The binder covers a mostly helical face of RelE, an addiction module toxin from the Terrabacteria group. Exposed tryptophan, methionine and phenylalanine side chains form a nonpolar strip along this face, with acidic residues beside it and the edge of a β-strand at one end.

Target sequence: MSWGSIELEPEVELWLEALSDEEWAQAMFHLDLLESRGVGLGFPYTSQLDGKLRELRFYCGGQRVRVTYYIAGERRIIMLTVFRKTRARESAEVRRATRAMNECLRAGHTVDGEEE

The starting design is a 67-residue minibinder built from three helices: MRRLRDFDERRLRVFRAIYEEAIREAGESASEEEFIEAFRRLLREAGIGPESEDIVEFARYFLRVFR

Here is the predicted structure of the unmutated complex.
């Protein structure tokens, strides 16, 4: 039934938990859709930002929301950061999400090896 | 890192509330199609887009699960 499995970085988890039930239903519908379709979920729900970095796009509580993510191995979908879409902040948000992705990729390498 | 499936309790509670409202609007004797239309209206009012065919699949799933 589902294409893959979504994992949430703490920023996205905390954001999701803070939503009212109505806002939560809006967000969860789109997250469930992404989990169900994976790479098959395209425009207008998702778009590529840079390399592996992508964003999920939806309205939530009347705001244009973006949740950044990338597809890892074994059909894992890693949700990295969340922000409200504005013209003034897009480059900074892409850089922030890229850093979060790189930390996940680095941690994935260390998890397969040695961990404290 | 938390998986999306770890929210199943809230998912059931929130989506059950939407299901019960749709049944109230459509009537307990409503056909599947009447329920789906009520469900779409409620989701649209909540700001969830009406165009996805997955809304129909969710509505059918809810009918099976919640009766």
């Amino acid at each position: 039934m589902s294409w893959g499995s979504i994992e949430l970085e703490p920023e996205v988890e905390l954001w999701l938990e803070a939503l009212s039930d109505e806002e939560w239903a809006q967000a969860m519908f789109h997250l469930d859709l992404l989990e169900s379709r994976g790479v098959g979920l395209g425009f207008p729900y998702t778009s590529q930002l840079d390399g592996k970095l992508r964003e999920l796009r939806f309205y939530c509580g009347g705001q244009r929301v973006r949740v950044t993510y990338y597809i890892a191995g074994e059909r894992r979908i890693i949700m990295l950061t969340v922000f409200r879409k504005t013209r003034a902040r897009e480059s900074a948000e892409v850089r922030r999400a890229t850093r979060a992705m790189n930390e996940c990729l680095r941690a994935g390498h260390t998890v397969d090896g040695e961990e404290e | 890192m938390r998986r999306l499936r770890d929210f199943d309790e809230r998912r059931l509670r929130v989506f059950r509330a939407i299901y019960e409202e749709a049944i109230r609007e459509a009537g307990e004797s409503a056909s599947e199609e009447e329920f789906i239309e009520a469900f779409r209206r409620l989701l649209r009012e909540a700001g969830i887009g009406p165009e996805s065919e997955d809304i129909v699949e969710f509505a059918r799933y809810f009918l099976r699960v919640f009766r």

All structures and binding outcomes described here come from computation, and none has been measured at the bench. Each variant is made from, and ranked against, the current lead, which at first is the starting design.

## Variant 1: Phe7Ile and Gly47Gln

Phe7, in the binder's first helix, lies against target Leu8, Leu16, Glu17, Trp24 and Met28, while loop residue Gly47 grazes target Gln26 and Tyr59. With Phe7Ile and Gly47Gln, predicted affinity falls. No reliable complex emerges. Isoleucine may cover the nonpolar patch less well than a flat ring, though either replacement could be responsible.

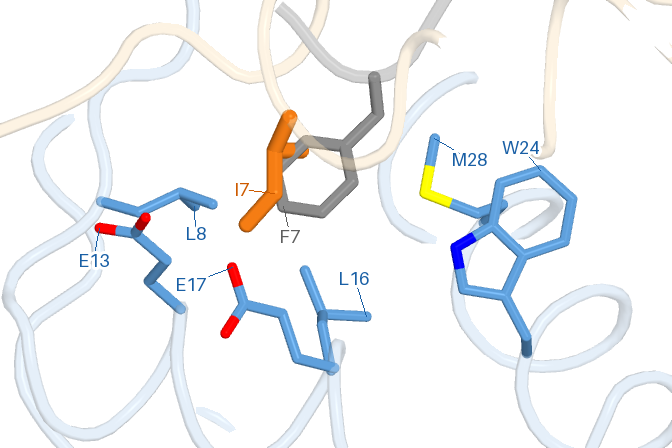
Phe7Ile is shown with the old side chain in gray, the new one in orange, and target residues including Leu8, Trp24 and Met28 in blue. Throughout, dashed lines are the polar contacts of just the one model drawn; the discussion ignores those that don't recur across predictions.

## Variant 2: Arg3Tyr and Arg10Val

Binder Arg3 only brushes the target strand. Binder Arg10 forms a salt bridge with target Asp21, hydrogen-bonds to the backbone of Glu17 and Leu19, and leans on Trp24. The variant carrying Arg3Tyr and Arg10Val ranks worse. Its placement is uncertain, and the loss of Arg10's polar bonds is the likelier cause.

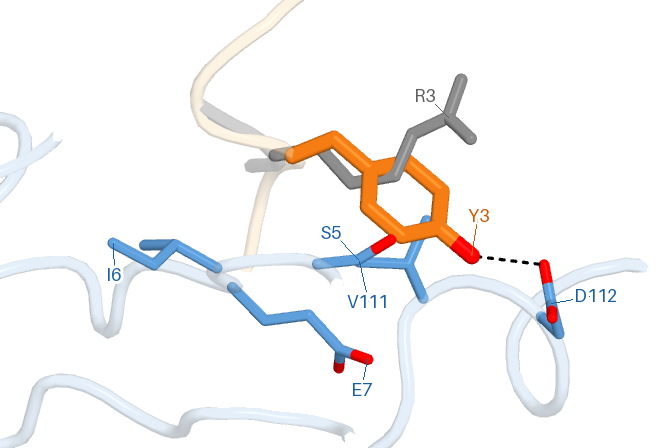
Arg3Tyr is shown beside target Ser5, Ile6 and Glu7.

## Variant 3: Phe7Trp and Phe58Leu

Phe7Trp enlarges the ring next to target Leu8 and Trp24, and Phe58Leu removes a third-helix ring that rests on target Phe29. Predicted affinity falls. The new contacts cannot be read reliably, so crowding at position 7 and lost aromatic packing at 58 both remain possible.

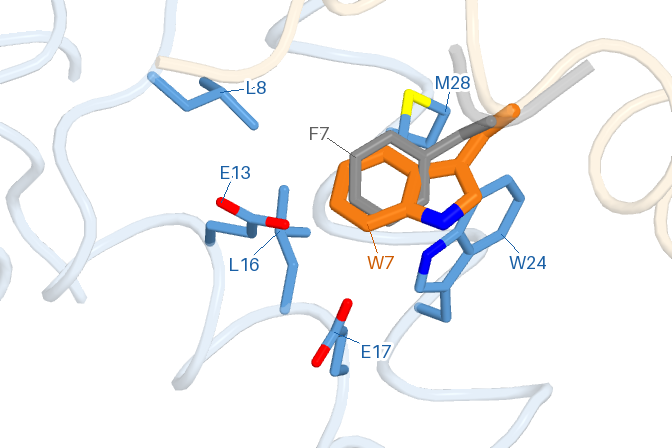
Phe7Trp appears among target Leu8, Leu16, Trp24 and Met28.

## Variant 4: Ile18Lys and Ile55Met

Ile18Lys replaces a residue in marginal contact with target Ala25, and Ile55Met one that meets target Phe29. The pair ranks worse, with no well-defined binding mode. A charge near the nonpolar strip may be costly, as may methionine's flexibility.

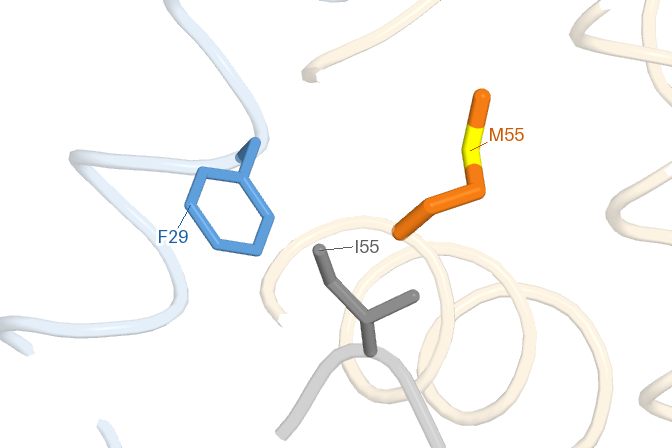
Ile55Met is drawn with target Phe29.

## Variant 5: Arg5Asn

Arg5Asn alters a first-helix residue that has no lasting contact with the target. Predicted affinity is essentially unchanged, and the replacement is not kept. Asparagine also finds no partner, which probably explains the tolerance, although binder Leu4 loses touch with target Leu8.

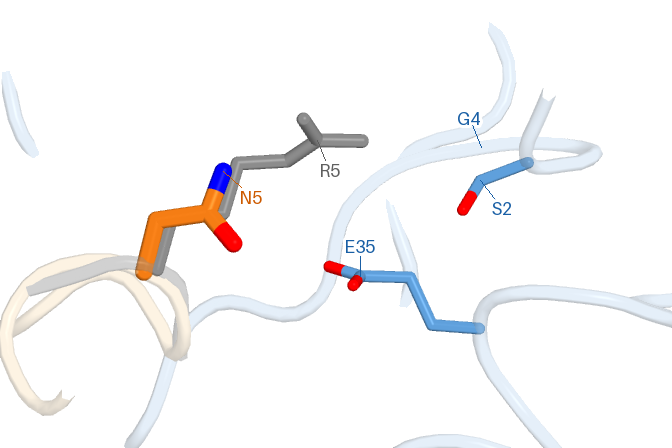
Arg5Asn is shown with target Ser2, Gly4 and Glu35.

## Variant 6: Met1Ser and Leu4Asn

Binder Met1 lies over target Glu7, Leu8, Glu9 and Ile78. Binder Leu4 shares a backbone hydrogen bond with target Ile6 and nestles among Ile6, Leu8, Met28, Leu31 and Glu35. With Met1Ser and Leu4Asn, predicted affinity falls sharply. The binder has no dependable position, plausibly because asparagine's amide is costly to bury among hydrocarbons, though serine may contribute.

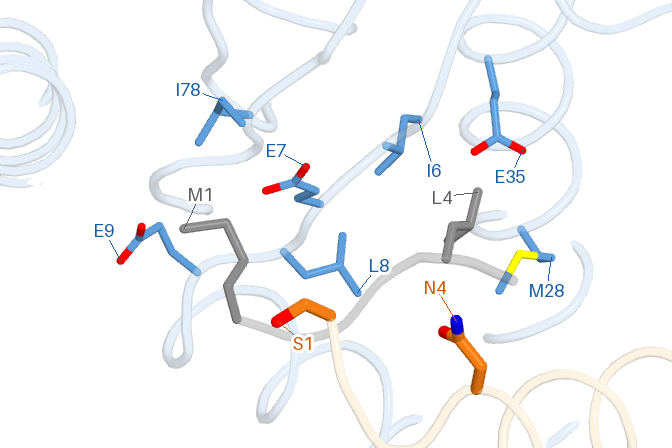
Leu4Asn and Met1Ser are overlaid on the earlier pose, near target Ile6, Leu8, Met28 and Ile78.

## Variant 7: Arg10Asn and Phe15Leu

Arg10Asn shortens and neutralizes the partner of target Asp21, while Phe15Leu removes a ring touching target Ala25 and Met28. This variant ranks far worse and yields no trustworthy complex. Asparagine is polar but probably lacks the necessary reach and charge; leucine's share is unknown.

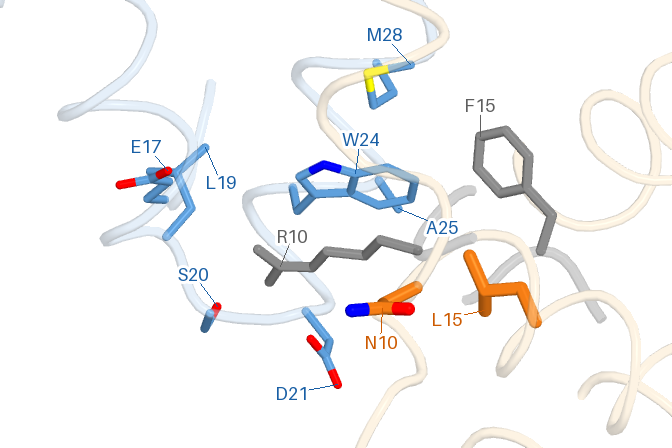
Arg10Asn and Phe15Leu appear with target Asp21, Trp24, Ala25 and Met28.

## Variant 8: Arg11Glu

Binder Arg11 stretches across target Trp24 and Met28 to form a salt bridge with Asp32. Arg11Glu reverses its charge, and predicted affinity falls steeply. The bound arrangement is unresolved, but a carboxylate is probably repelled by this acidic face and poorly accommodated against its nonpolar strip.

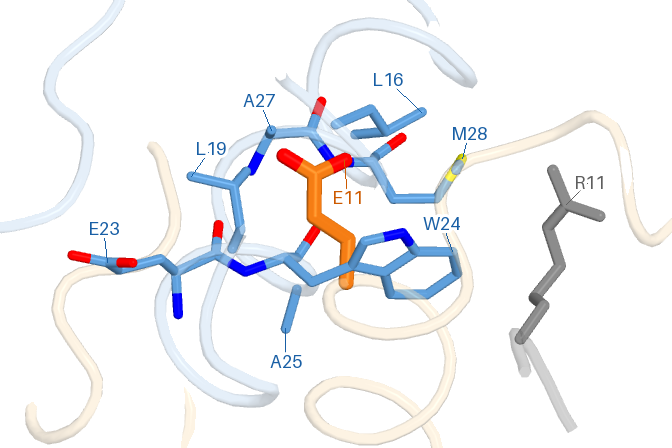
Arg11Glu is superimposed on the earlier pose, beside target Trp24, Ala25 and Met28.

## Variant 9: Arg11Thr

Arg11Thr exchanges the same arginine, with its contacts to target Trp24, Met28 and Asp32, for a small neutral residue. The variant ranks far better and becomes the current lead.

Thr11 hydrogen-bonds to target Trp24 and sits against Met28. Binder Arg5 now forms salt bridges with target Asp32 and Glu35, while binder Leu4 and Phe7 shed some packing. Threonine's hydroxyl and methyl groups seem to suit a close approach to the indole and the methionine, and Arg5 may compensate for the lost ion pair.

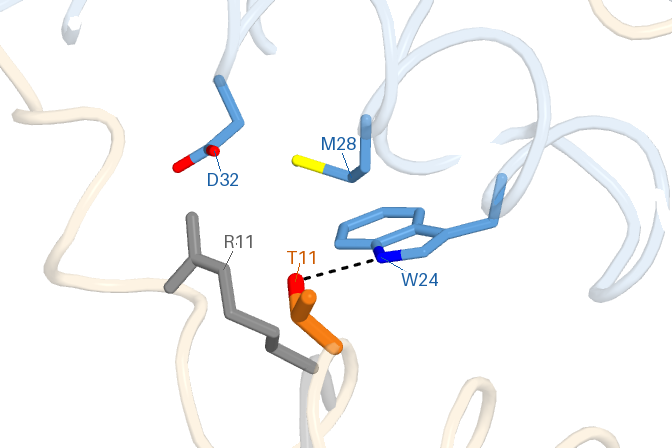
Arg11Thr is shown with target Trp24, Met28 and Asp32.

## Variant 10: Phe7Gly

In the current lead, which carries Thr11, Phe7 contacts target Leu8, Glu17 and Trp24. When Phe7Gly removes its side chain, predicted affinity falls a long way. Glycine scarcely reaches Trp24, and a contact gained between binder Ile48 and target Ala25 does not compensate. Lost burial is the likely cause, perhaps compounded by glycine's poor helix propensity.

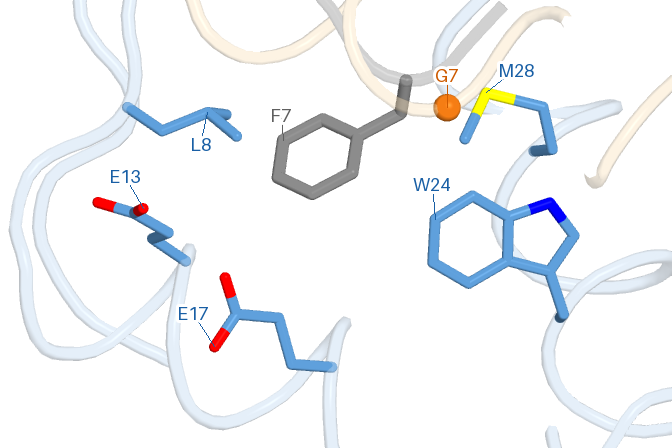
Phe7Gly is drawn with target Leu8, Glu17 and Trp24.

## Variant 11: Thr11Trp and Gly47Phe

Thr11Trp replaces the hydrogen-bond partner of target Trp24, and Gly47Phe adds a ring where the loop skims target Gln26 and Tyr59. Together they rank far worse, and the docking becomes uncertain. Tryptophan may be too bulky, or the loop may need glycine's backbone freedom.

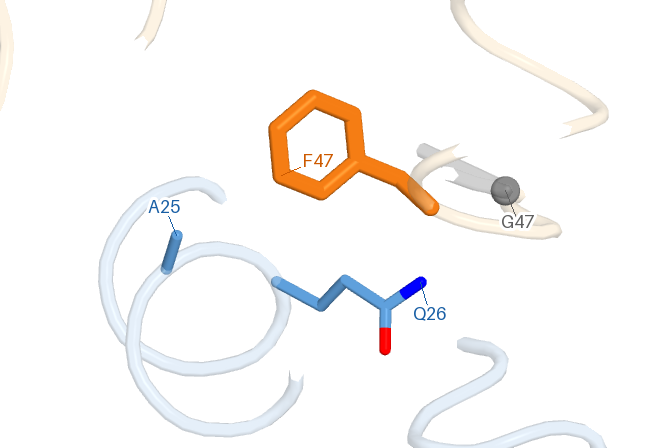
Gly47Phe appears near target Ala25 and Gln26.

## Variant 12: Arg2Ile

Binder Arg2 pairs its backbone with target Leu8 and forms salt bridges with Glu13 and Glu17. Predicted affinity falls heavily with Arg2Ile. No convincing complex remains. Isoleucine could still offer the backbone bond, so the missing positive charge is the probable explanation.

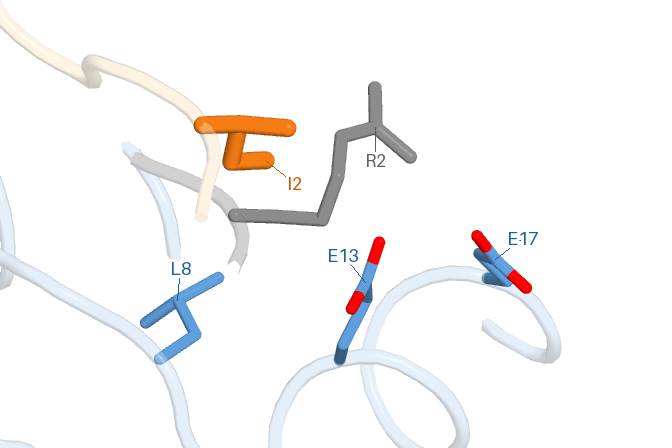
Arg2Ile is shown with target Leu8, Glu13 and Glu17.

## Variant 13: Arg10Val

Arg10Val, now made alone, removes the side chain that engages target Asp21, Trp24 and the Leu19 backbone. The variant ranks far worse and cannot be placed with confidence. Short, nonpolar valine presumably leaves both the carboxylate and the backbone carbonyl without a partner, supporting the reading of variant 2.

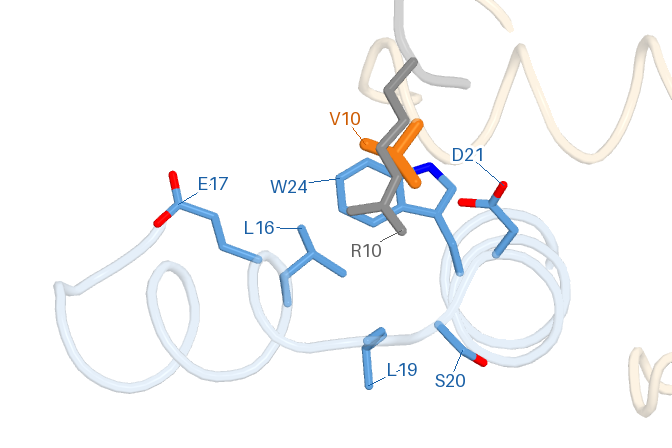
Arg10Val is overlaid on the earlier pose, near target Leu19, Asp21 and Trp24.

## Variant 14: Arg2Thr and Leu4Lys

Arg2Thr and Leu4Lys alter both residues bonded to the target strand, one reaching target Glu13 and Glu17, the other tucked against Ile6, Met28 and Leu31. Predicted affinity falls greatly, and no clear binding mode survives. Lost salt bridges and a charge in a nonpolar site could each account for this.

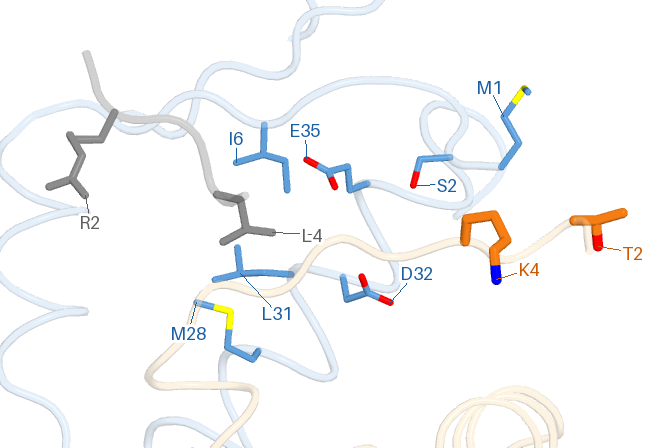
Leu4Lys and Arg2Thr are laid over the earlier pose, with target Ile6, Met28, Leu31 and Glu35.

## Variant 15: Arg10Trp and Thr11Tyr

Arg10Trp and Thr11Tyr put aromatic rings in place of the salt bridge to target Asp21 and the hydrogen bond to target Trp24. The result ranks far worse. Its geometry is unreliable, but the rings probably sacrifice those bonds and crowd the helix against the target.

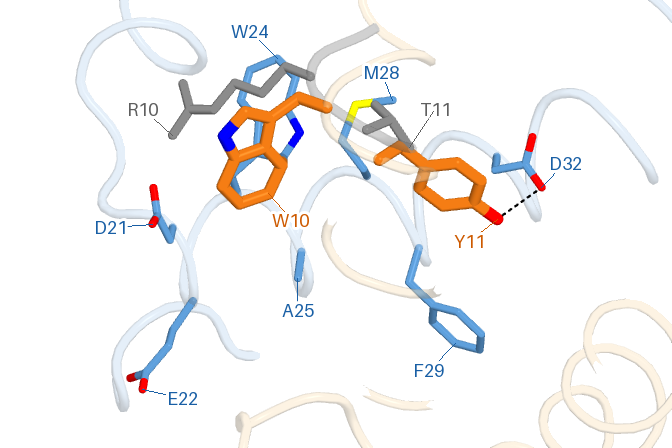
Arg10Trp and Thr11Tyr appear with target Asp21, Trp24, Met28 and Asp32.

## Variant 16: Phe15Tyr and Ala46Trp

Phe15Tyr adds a hydroxyl to a ring resting on target Ala25. Ala46Trp enlarges a second-helix residue whose backbone hydrogen-bonds to target Gln26. Predicted affinity rises, and both replacements join Thr11 in the current lead.

Tyr15 lies against target Met28 and hydrogen-bonds to its backbone and to Asp32, while Trp46 covers target Ala25, Gln26 and Phe29. In the binder's third helix, Asp54 gains contact with target Tyr45, as Ile55 loses target Phe29 and Phe58 loses target Asp32. The new hydrogen bonds and the broader burial may both help, but their effects cannot be separated.

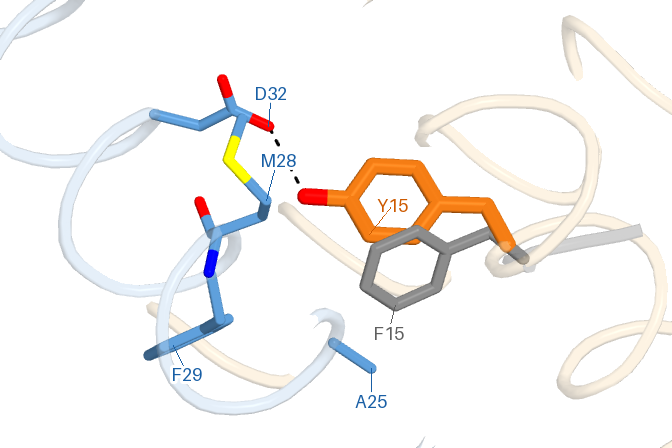
Phe15Tyr is shown with target Ala25, Met28, Phe29 and Asp32.

## Variant 17: Met1Ile and Pro50Leu

Met1Ile changes the residue lying over the target strand and Ile78, and Pro50Leu changes a loop residue with no regular target contact. This variant ranks better, and both replacements are kept.

Ile1 retains only a glancing contact with target Leu8, whereas Leu50 settles against target Phe29, His30 and Tyr45. Binder Tyr15, Ile18 and Phe39 also close in on Phe29. Fuller enclosure of that ring is the likely benefit, although neither replacement is tested alone.

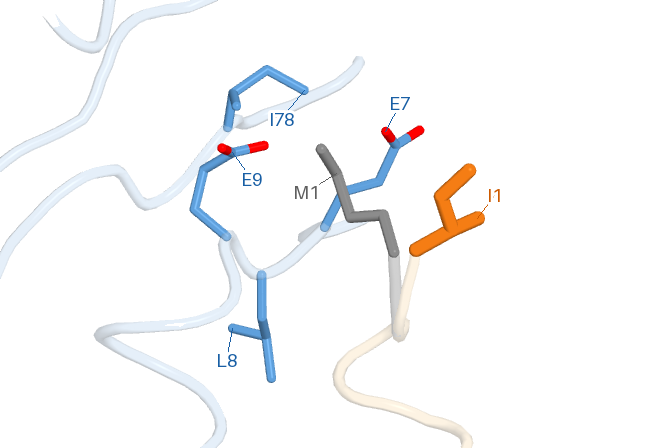
Met1Ile is drawn with target Glu7, Leu8, Glu9 and Ile78.

## What the target asks of a binder

The best design combines Met1Ile, Arg11Thr, Phe15Tyr, Ala46Trp and Pro50Leu. It ranks far better than the start, and its interface is predicted with confidence.

Final sequence: IRRLRDFDERTLRVYRAIYEEAIREAGESASEEEFIEAFRRLLREWGIGLESEDIVEFARYFLRVFR

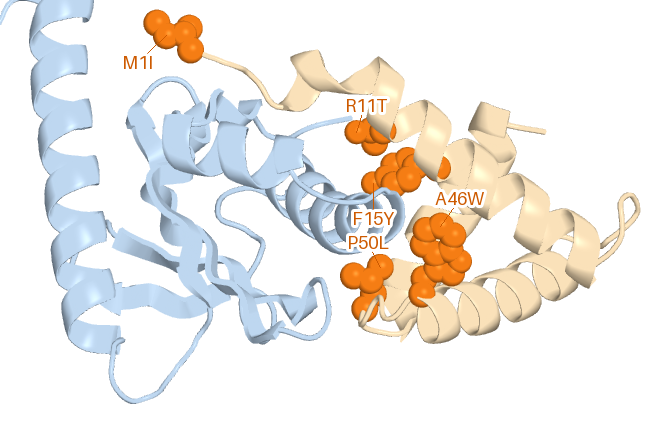
The whole final complex shows the target in pale blue and the binder in pale orange, with side chains that differ from the start as orange spheres.

The predictions favor arginine at binder positions 2 and 10, facing target Glu13, Glu17 and Asp21. Beside target Trp24 they favor phenylalanine at 7 and a small, neutral hydrogen-bonding residue, threonine, at 11. Single replacements support each of these choices.

Paired replacements suggest leucine at 4 in the nonpolar site by the strand, tyrosine at 15 to reach target Asp32, and tryptophan at 46 and leucine at 50 to cover the surface around target Ala25 and Phe29. Binder position 1 need not be methionine.

The predictions argue against removing either anchoring arginine, stripping the ring from position 7 or placing an acid at 11. Less certainly, they also disfavor polar residues at 4 and bulky rings at 10 and 11.